Minibinder variants against a Clostridium cation transporter

The target is a cation transporter from Clostridium.

Target sequence: MENLKKHIFKHFAKVKVVHSMPGRLRLKLVNTSNIPEEYSYYIKYLKDALCILPGIDKVKFNHVIGTILIEYNVDKVYEEKILGWIDTIIKVGADNFQLIKDYGENNLQYVVDTLEQQLKDVVHKI

Starting binder sequence: NKKIEILKEQLEDQATYTKTDKKAGSFTPQQYKDAAKDLLKTAKVYYKAIGGTEADAKRYVKEALQ

A model of the two together, with the target as the first chain:
Amino acid sequence: MENLKKHIFKHFAKVKVVHSMPGRLRLKLVNTSNIPEEYSYYIKYLKDALCILPGIDKVKFNHVIGTILIEYNVDKVYEEKILGWIDTIIKVGADNFQLIKDYGENNLQYVVDTLEQQLKDVVHKI
Amino acid sequence: NKKIEILKEQLEDQATYTKTDKKAGSFTPQQYKDAAKDLLKTAKVYYKAIGGTEADAKRYVKEALQ
């Protein structure tokens, strides 16, 4: 379990821009061909985390090909800020590895609430 | 059953945004080739899950990107 959770964060930390146009960003997860279906539960929380950044309108995740599609308001946010926000989300998750290890199976909502609050605190500094 | 509905939703969404980006002219030739290949991969997984064939998946992609 611990190694699986580290593996997930490691693979999400490695995103690549595969297509970009104003208002639409398509990212691909590096080093994964298929994300296991049990991670579909976590996709909701990743979408919520991304949407904390003002200007993100829609997030769609496709676990078969490992892609994240982001639609955003070009008047509020730009590509590099979105990429920096993704790096911040990954850093928060990595910094809280012990919390996830200790509570992730038995109190998932506590972990989610804690991480979400940290993200909300940090997003105001941008 | 729930797994199949998730795959169907992902396939349909992927087809829609790939066609939208094709119509917008925002793909390079290589990006379009890669996007079509990815769509076929999703279609193959979906059609395998519902008892279909690779030919079904190829037909789906051809029609979706017309």

All structures and changes in binding described here are computed, not measured.

In the first trial, Gln10Ile/Asp13Ser/Asp38Ala confers greatly diminished predicted binding relative to the start, which remains the working design. Originally, binder Gln10 hydrogen-bonds to target His63 and the Phe61 backbone, while binder Asp13 and Asp38 form salt bridges with target Lys60 and Lys28, respectively. The variant cannot be placed reliably, perhaps because none of the new side chains can make these bonds.

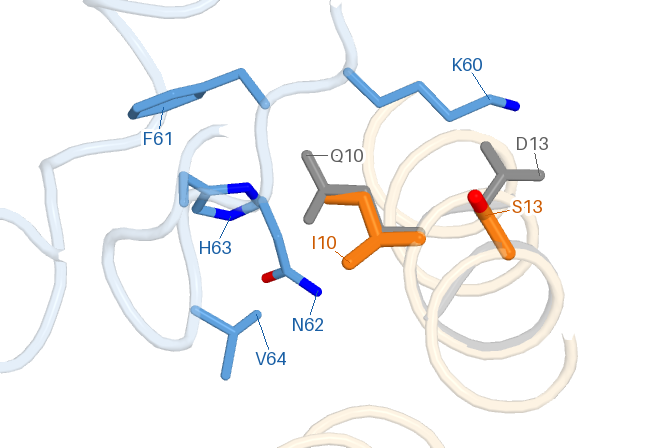
Gln10Ile/Asp13Ser on the earlier pose near target Lys60, Phe61 and His63, with old side chains gray, new ones orange and target residues blue. In every panel, a dashed line is a polar contact in that particular model; the text goes by what most predictions agree on, which may be fewer bonds.

According to the prediction, the Ser26Thr/Phe27Trp variant binds worse than the working design. In the binder's loop, Thr26 still touches target His19 and Met21 but lacks serine's backbone hydrogen bond to His19, while Trp27 adds a bond to that histidine. The larger ring may displace the loop, although neither mutation is isolated here.

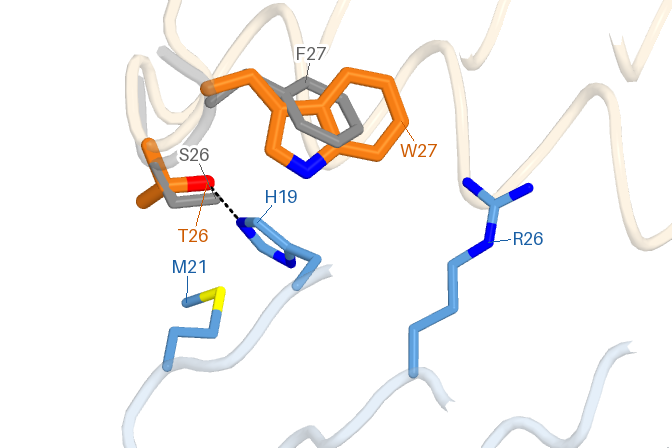
Ser26Thr/Phe27Trp with target His19, Met21 and Arg26.

With Ser26Tyr/Asp38Leu, the modelled interaction is undermined. Binder Tyr26 lies against target Met21 and Pro22 without serine's hydrogen bonds to His19. Binder Leu38 retains contact with target Ile65 but cannot pair with Lys28. Packing alone seems a poor substitute for these polar bonds.

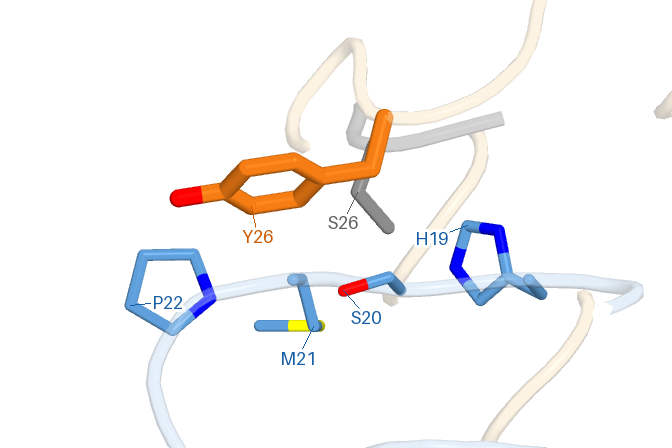
Ser26Tyr with target His19, Met21 and Pro22.

The Gln31Ile variant's affinity is estimated to be lower than that of the working design. Gln31, in the binder's second helix, only grazes target Val18 and His19, whereas isoleucine packs against His19. The contacts do not explain the loss.

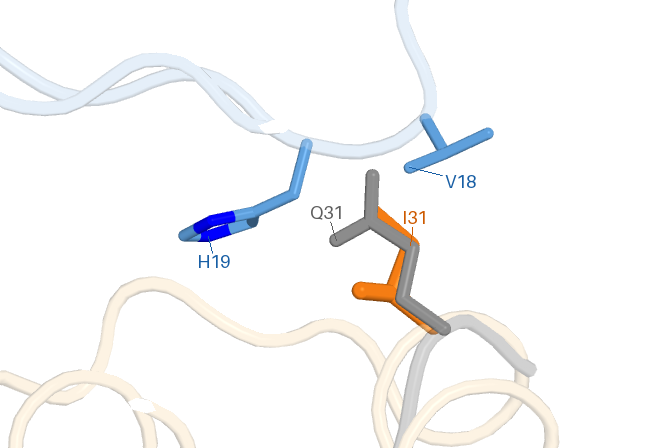
Gln31Ile with target Val18 and His19.

Following Ser26His, predicted affinity decreases relative to the working design. Histidine keeps the backbone hydrogen bond to target His19 but loses the side-chain one, and binder Asp21 loses its salt bridge to target Arg26. A small hydroxyl-bearing residue appears to fit this loop position better.

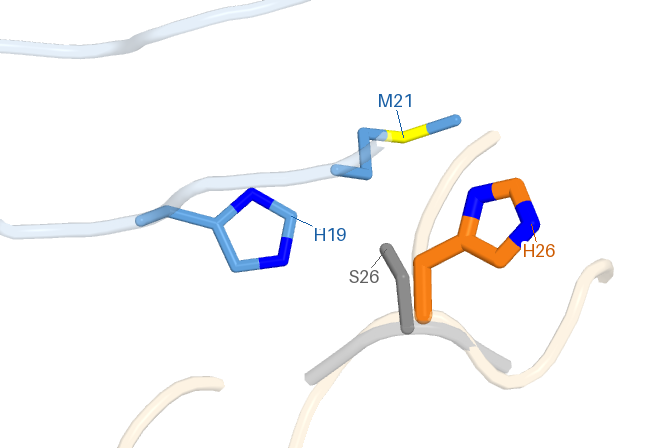
Ser26His with target His19 and Met21.

The binder is next altered by Lys3Leu/Gln14Tyr/Thr42Trp. Its predicted grip is thereby loosened. Beforehand, binder Lys3 brushes target Glu37, binder Gln14 hydrogen-bonds to target Asn62, and binder Thr42 rests on target Val64. The aromatic replacements may crowd the interface, but the variant's placement is too uncertain to tell.

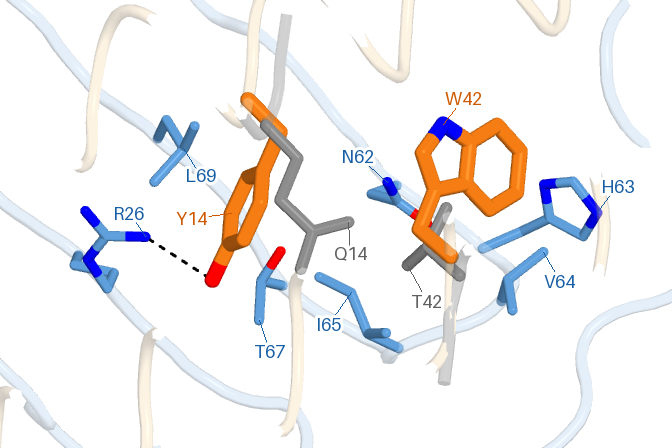
Gln14Tyr/Thr42Trp with target Asn62, Val64 and Ile65.

Judged against the working design, Lys3His/Thr18Tyr/Gln31Tyr confers essentially no change in predicted binding and is set aside. Previously marginal positions now form hydrogen bonds, binder His3 with target Glu37 and both tyrosines with target Arg26. Binder Phe27, however, loses its packing on target His19, which may offset the gains.

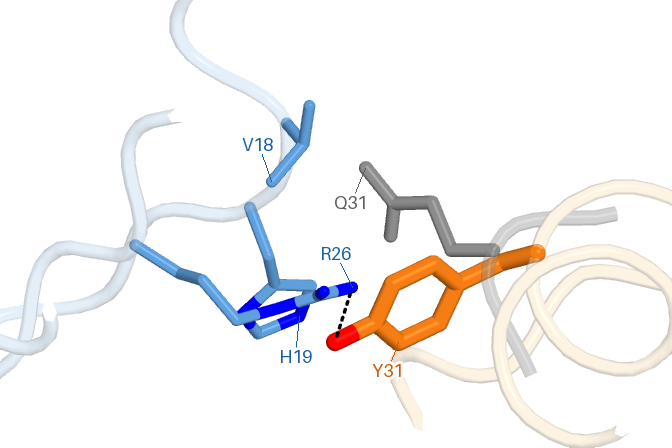
Gln31Tyr with target Val18, His19 and Arg26.

The Gln10Leu/Phe27Asn/Thr42Val variant is predicted to bind better than the working design, and replaces it. Binder Leu10 packs against target Asn62 without glutamine's hydrogen bonds, and binder Asn27 largely gives up contact with target His19. Binder Val42, with a methyl in place of threonine's hydroxyl, reaches target Ile65 as well as Val64. This nonpolar match plausibly outweighs the losses, though the trial does not separate the mutations.

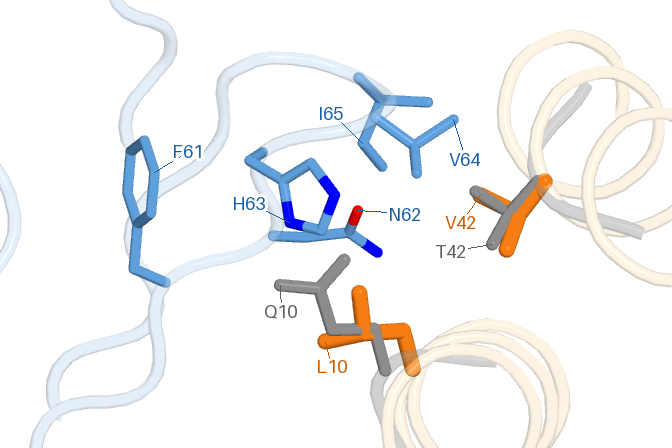
Gln10Leu/Thr42Val with target Asn62, His63, Val64 and Ile65.

Asp21Ser leaves the computed interaction about as strong as before and is not retained. Aspartate, in the binder's first helix, touches target His19 and forms a salt bridge with target Arg24, while serine makes no lasting contact. Those interactions seem to contribute little net binding.

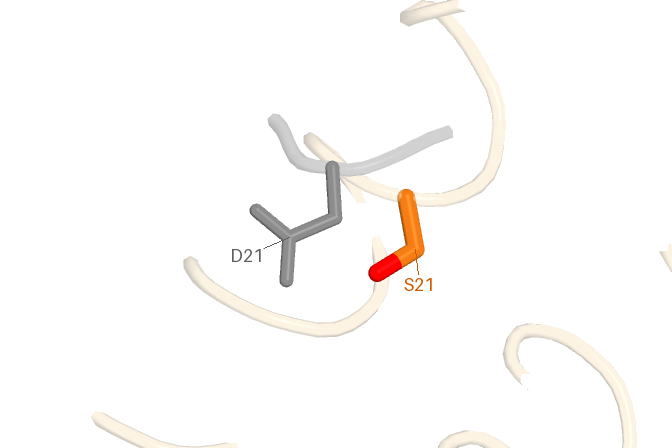
Asp21Ser, with the old binder laid onto the new pose.

The Leu7Ile/Glu9Asp variant's affinity is estimated to be close to that of the working design, which stands. Binder Leu7 only skims target His63 and Val64, and neither binder Glu9 nor either replacement engages the target steadily. Conservative changes at the margin are apparently tolerated.

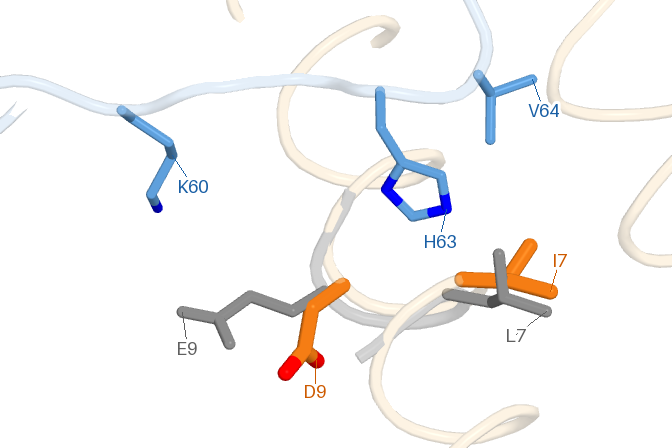
Leu7Ile/Glu9Asp with target Lys60, His63 and Val64.

Following Ser26Thr alone, predicted affinity increases, and the mutation joins the working design. Threonine preserves the hydrogen bond to target His19 and packs against target Met21, probably helped by its extra methyl group. Binder Lys41 also gains contact with target Val64. The earlier loss with Ser26Thr/Phe27Trp may therefore reflect the tryptophan or the different surrounding sequence.

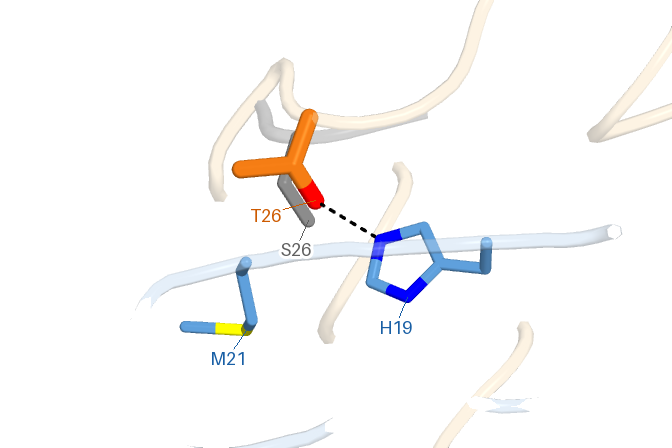
Ser26Thr with target His19 and Met21.

The next trial introduces Asp21Asn/Asp38Gln/Val42Gln. The binder's modelled grip is greatly loosened. Its salt bridges to target Arg24 and Lys28 disappear, and neither glutamine maintains the former packing on the target's Val64 and Ile65 patch. The binder adopts a different pose, with its Asn21 hydrogen-bonded to target Glu80, suggesting that the original anchorage is lost.

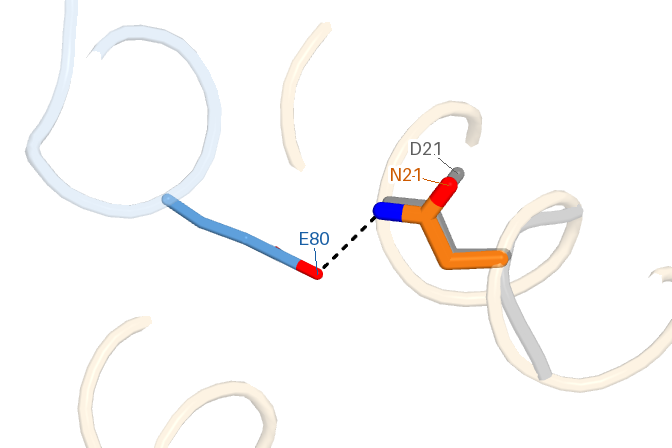
Asp21Asn near target Glu80, with the old binder laid onto the new pose.

Compared with the working design, Asp38Trp/Val45Asn confers sharply diminished predicted binding. No dependable pose emerges. The mutations remove the charge that pairs with target Lys28 and put a polar amide where valine covered target Val64, and either could loosen the second helix's hold.

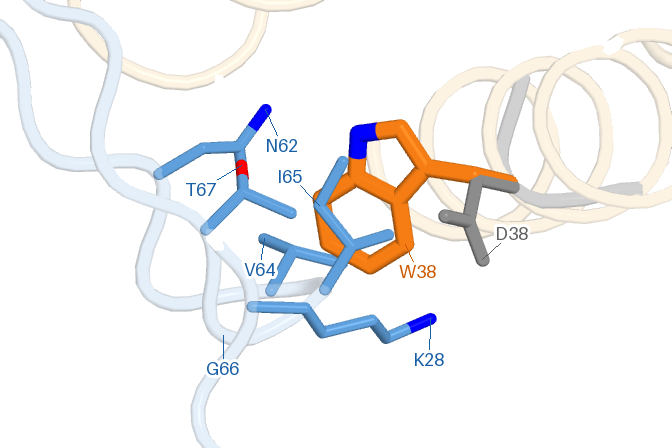
Asp38Trp on the earlier pose, near target Lys28, Val64 and Ile65.

According to the prediction, the Asp21Leu variant binds about as well as the working design, which is kept. Leucine forfeits the salt bridge to target Arg24 and scarcely reaches His19, while binder Asp13 switches from target Lys60 to Arg26. As with serine, the charge at binder position 21 appears dispensable.

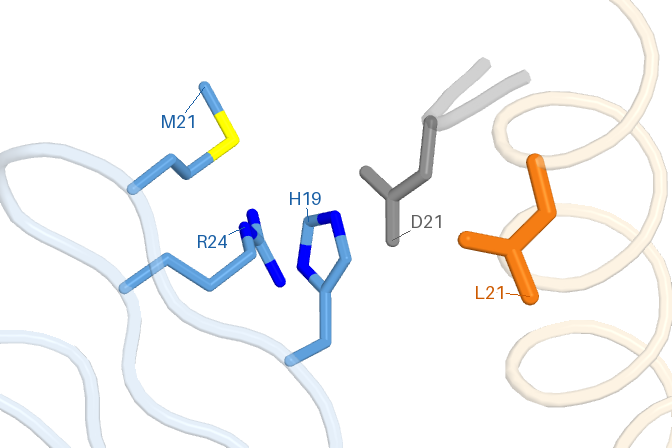
Asp21Leu with target His19, Met21 and Arg24.

Owing to Leu10Asn/Asp21Asn/Lys41Ile, the predicted interaction is weakened. Binder Asn10 adds a hydrogen bond to target Asn62, but binder Asn21 loses the pairing with target Arg24. Binder Ile41 touches target Ile65 while surrendering lysine's packing on Val64 and its bond to that residue's backbone. Since position 21 tolerates other neutral residues, the cost more likely arises at 41 or 10.

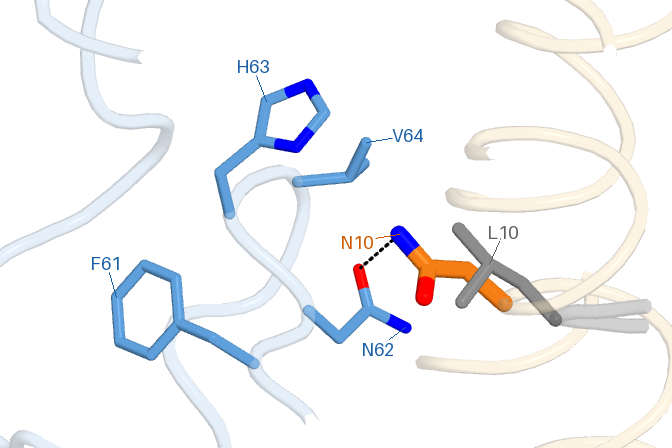
Leu10Asn with target Phe61, Asn62 and His63.

The Gln14Phe/Gln31Met variant's affinity is estimated to be far lower than that of the working design. Binder Phe14 presses against target Arg26 and Ile65, which glutamine only brushed, and binder Met31 remains peripheral. Binder Lys41 loses its packing on target Val64, but these small shifts hardly explain so large a drop.

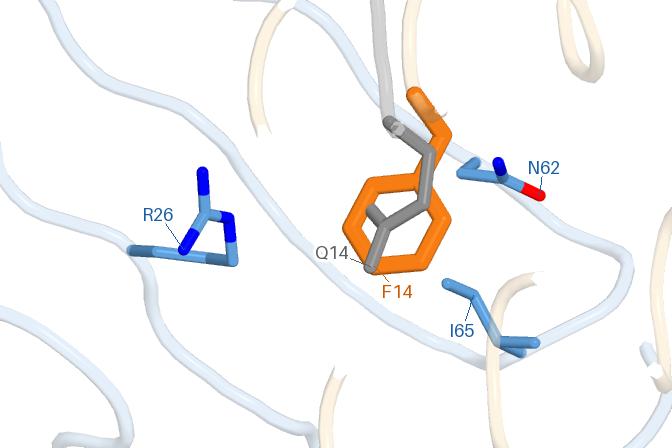
Gln14Phe with target Arg26, Asn62 and Ile65.

After Val42Lys, predicted affinity falls steeply from that of the working design. Valine sits against target Val64 and Ile65, whereas the variant has no reliable placement. A long, charged side chain is probably incompatible with this nonpolar patch.

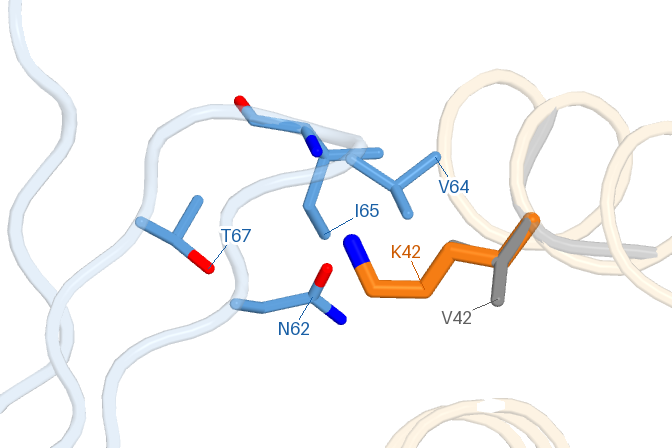
Val42Lys on the earlier pose, near target Asn62, Val64 and Ile65.

The binder is then altered by Leu10Glu/Asn27Phe. Its predicted grip tightens, and both mutations are carried forward. Where leucine only touched target Asn62, binder Glu10 hydrogen-bonds to it through its own backbone and also bonds to the backbone and side chain of target His63. The restored binder Phe27 packs against target His19, and binder Leu7 settles on target His63. Either mutation, or both, may supply the gain.

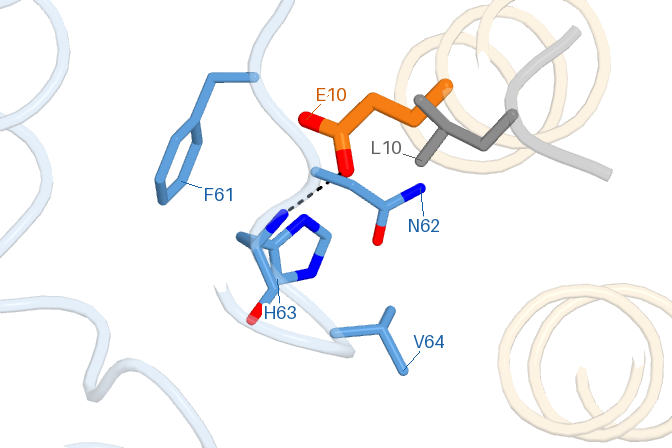
Leu10Glu with target Phe61, Asn62 and His63.

Judged against the working design, Val42Glu confers much weaker predicted binding. Valine contacts target Asn62, Val64 and Ile65, while glutamate lies by target Val18 instead, and binder Leu7 and Glu10 lose their packing on target His63. Together with the lysine result, this suggests that the site accepts neither charge.

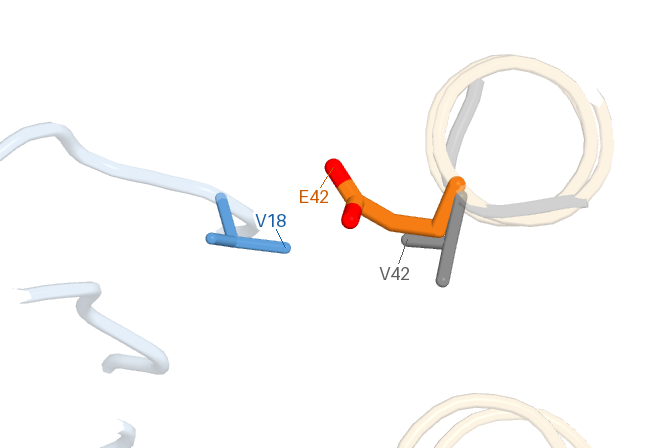
Val42Glu near target Val18, with the old binder laid onto the new pose.

The best design overall carries Gln10Glu/Ser26Thr/Thr42Val and is predicted to bind far better than the start.

Final binder sequence: NKKIEILKEELEDQATYTKTDKKAGTFTPQQYKDAAKDLLKVAKVYYKAIGGTEADAKRYVKEALQ

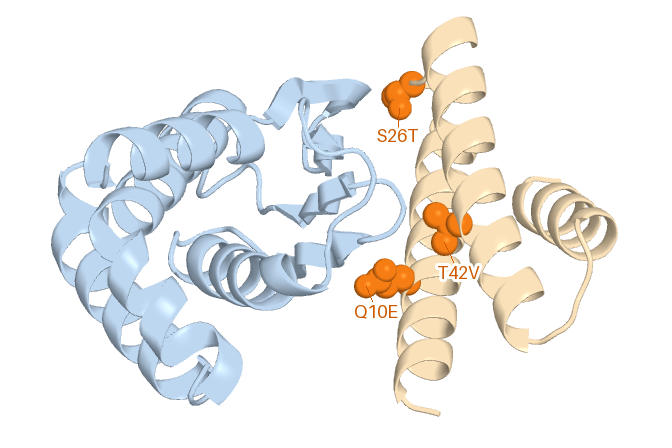
The final complex, with the target pale blue, the binder pale orange and the side chains that differ from the start as orange spheres.

The predictions favor a binder that covers target Val64 and Ile65 with compact nonpolar side chains, as binder Val42 and Val45 do. Around this patch, they favor binder Glu10 hydrogen-bonding to target Asn62 and His63, binder Asp38 pairing with target Lys28, and binder Lys41 lying against target Ile65, although positions 10, 38, 41 and 45 are tested only in combination. In the binder's loop, the preferred design offers a small hydroxyl-bearing Thr26 to target His19 and Met21, with its Phe27 also against that histidine. Binder position 21 is permissive despite its salt bridges.

The changes to avoid are a charge at binder position 42, a bulky ring at 26 and isoleucine at 31. With less certainty, the predictions also disfavor an aromatic residue at 14 and loss of the acid at 38.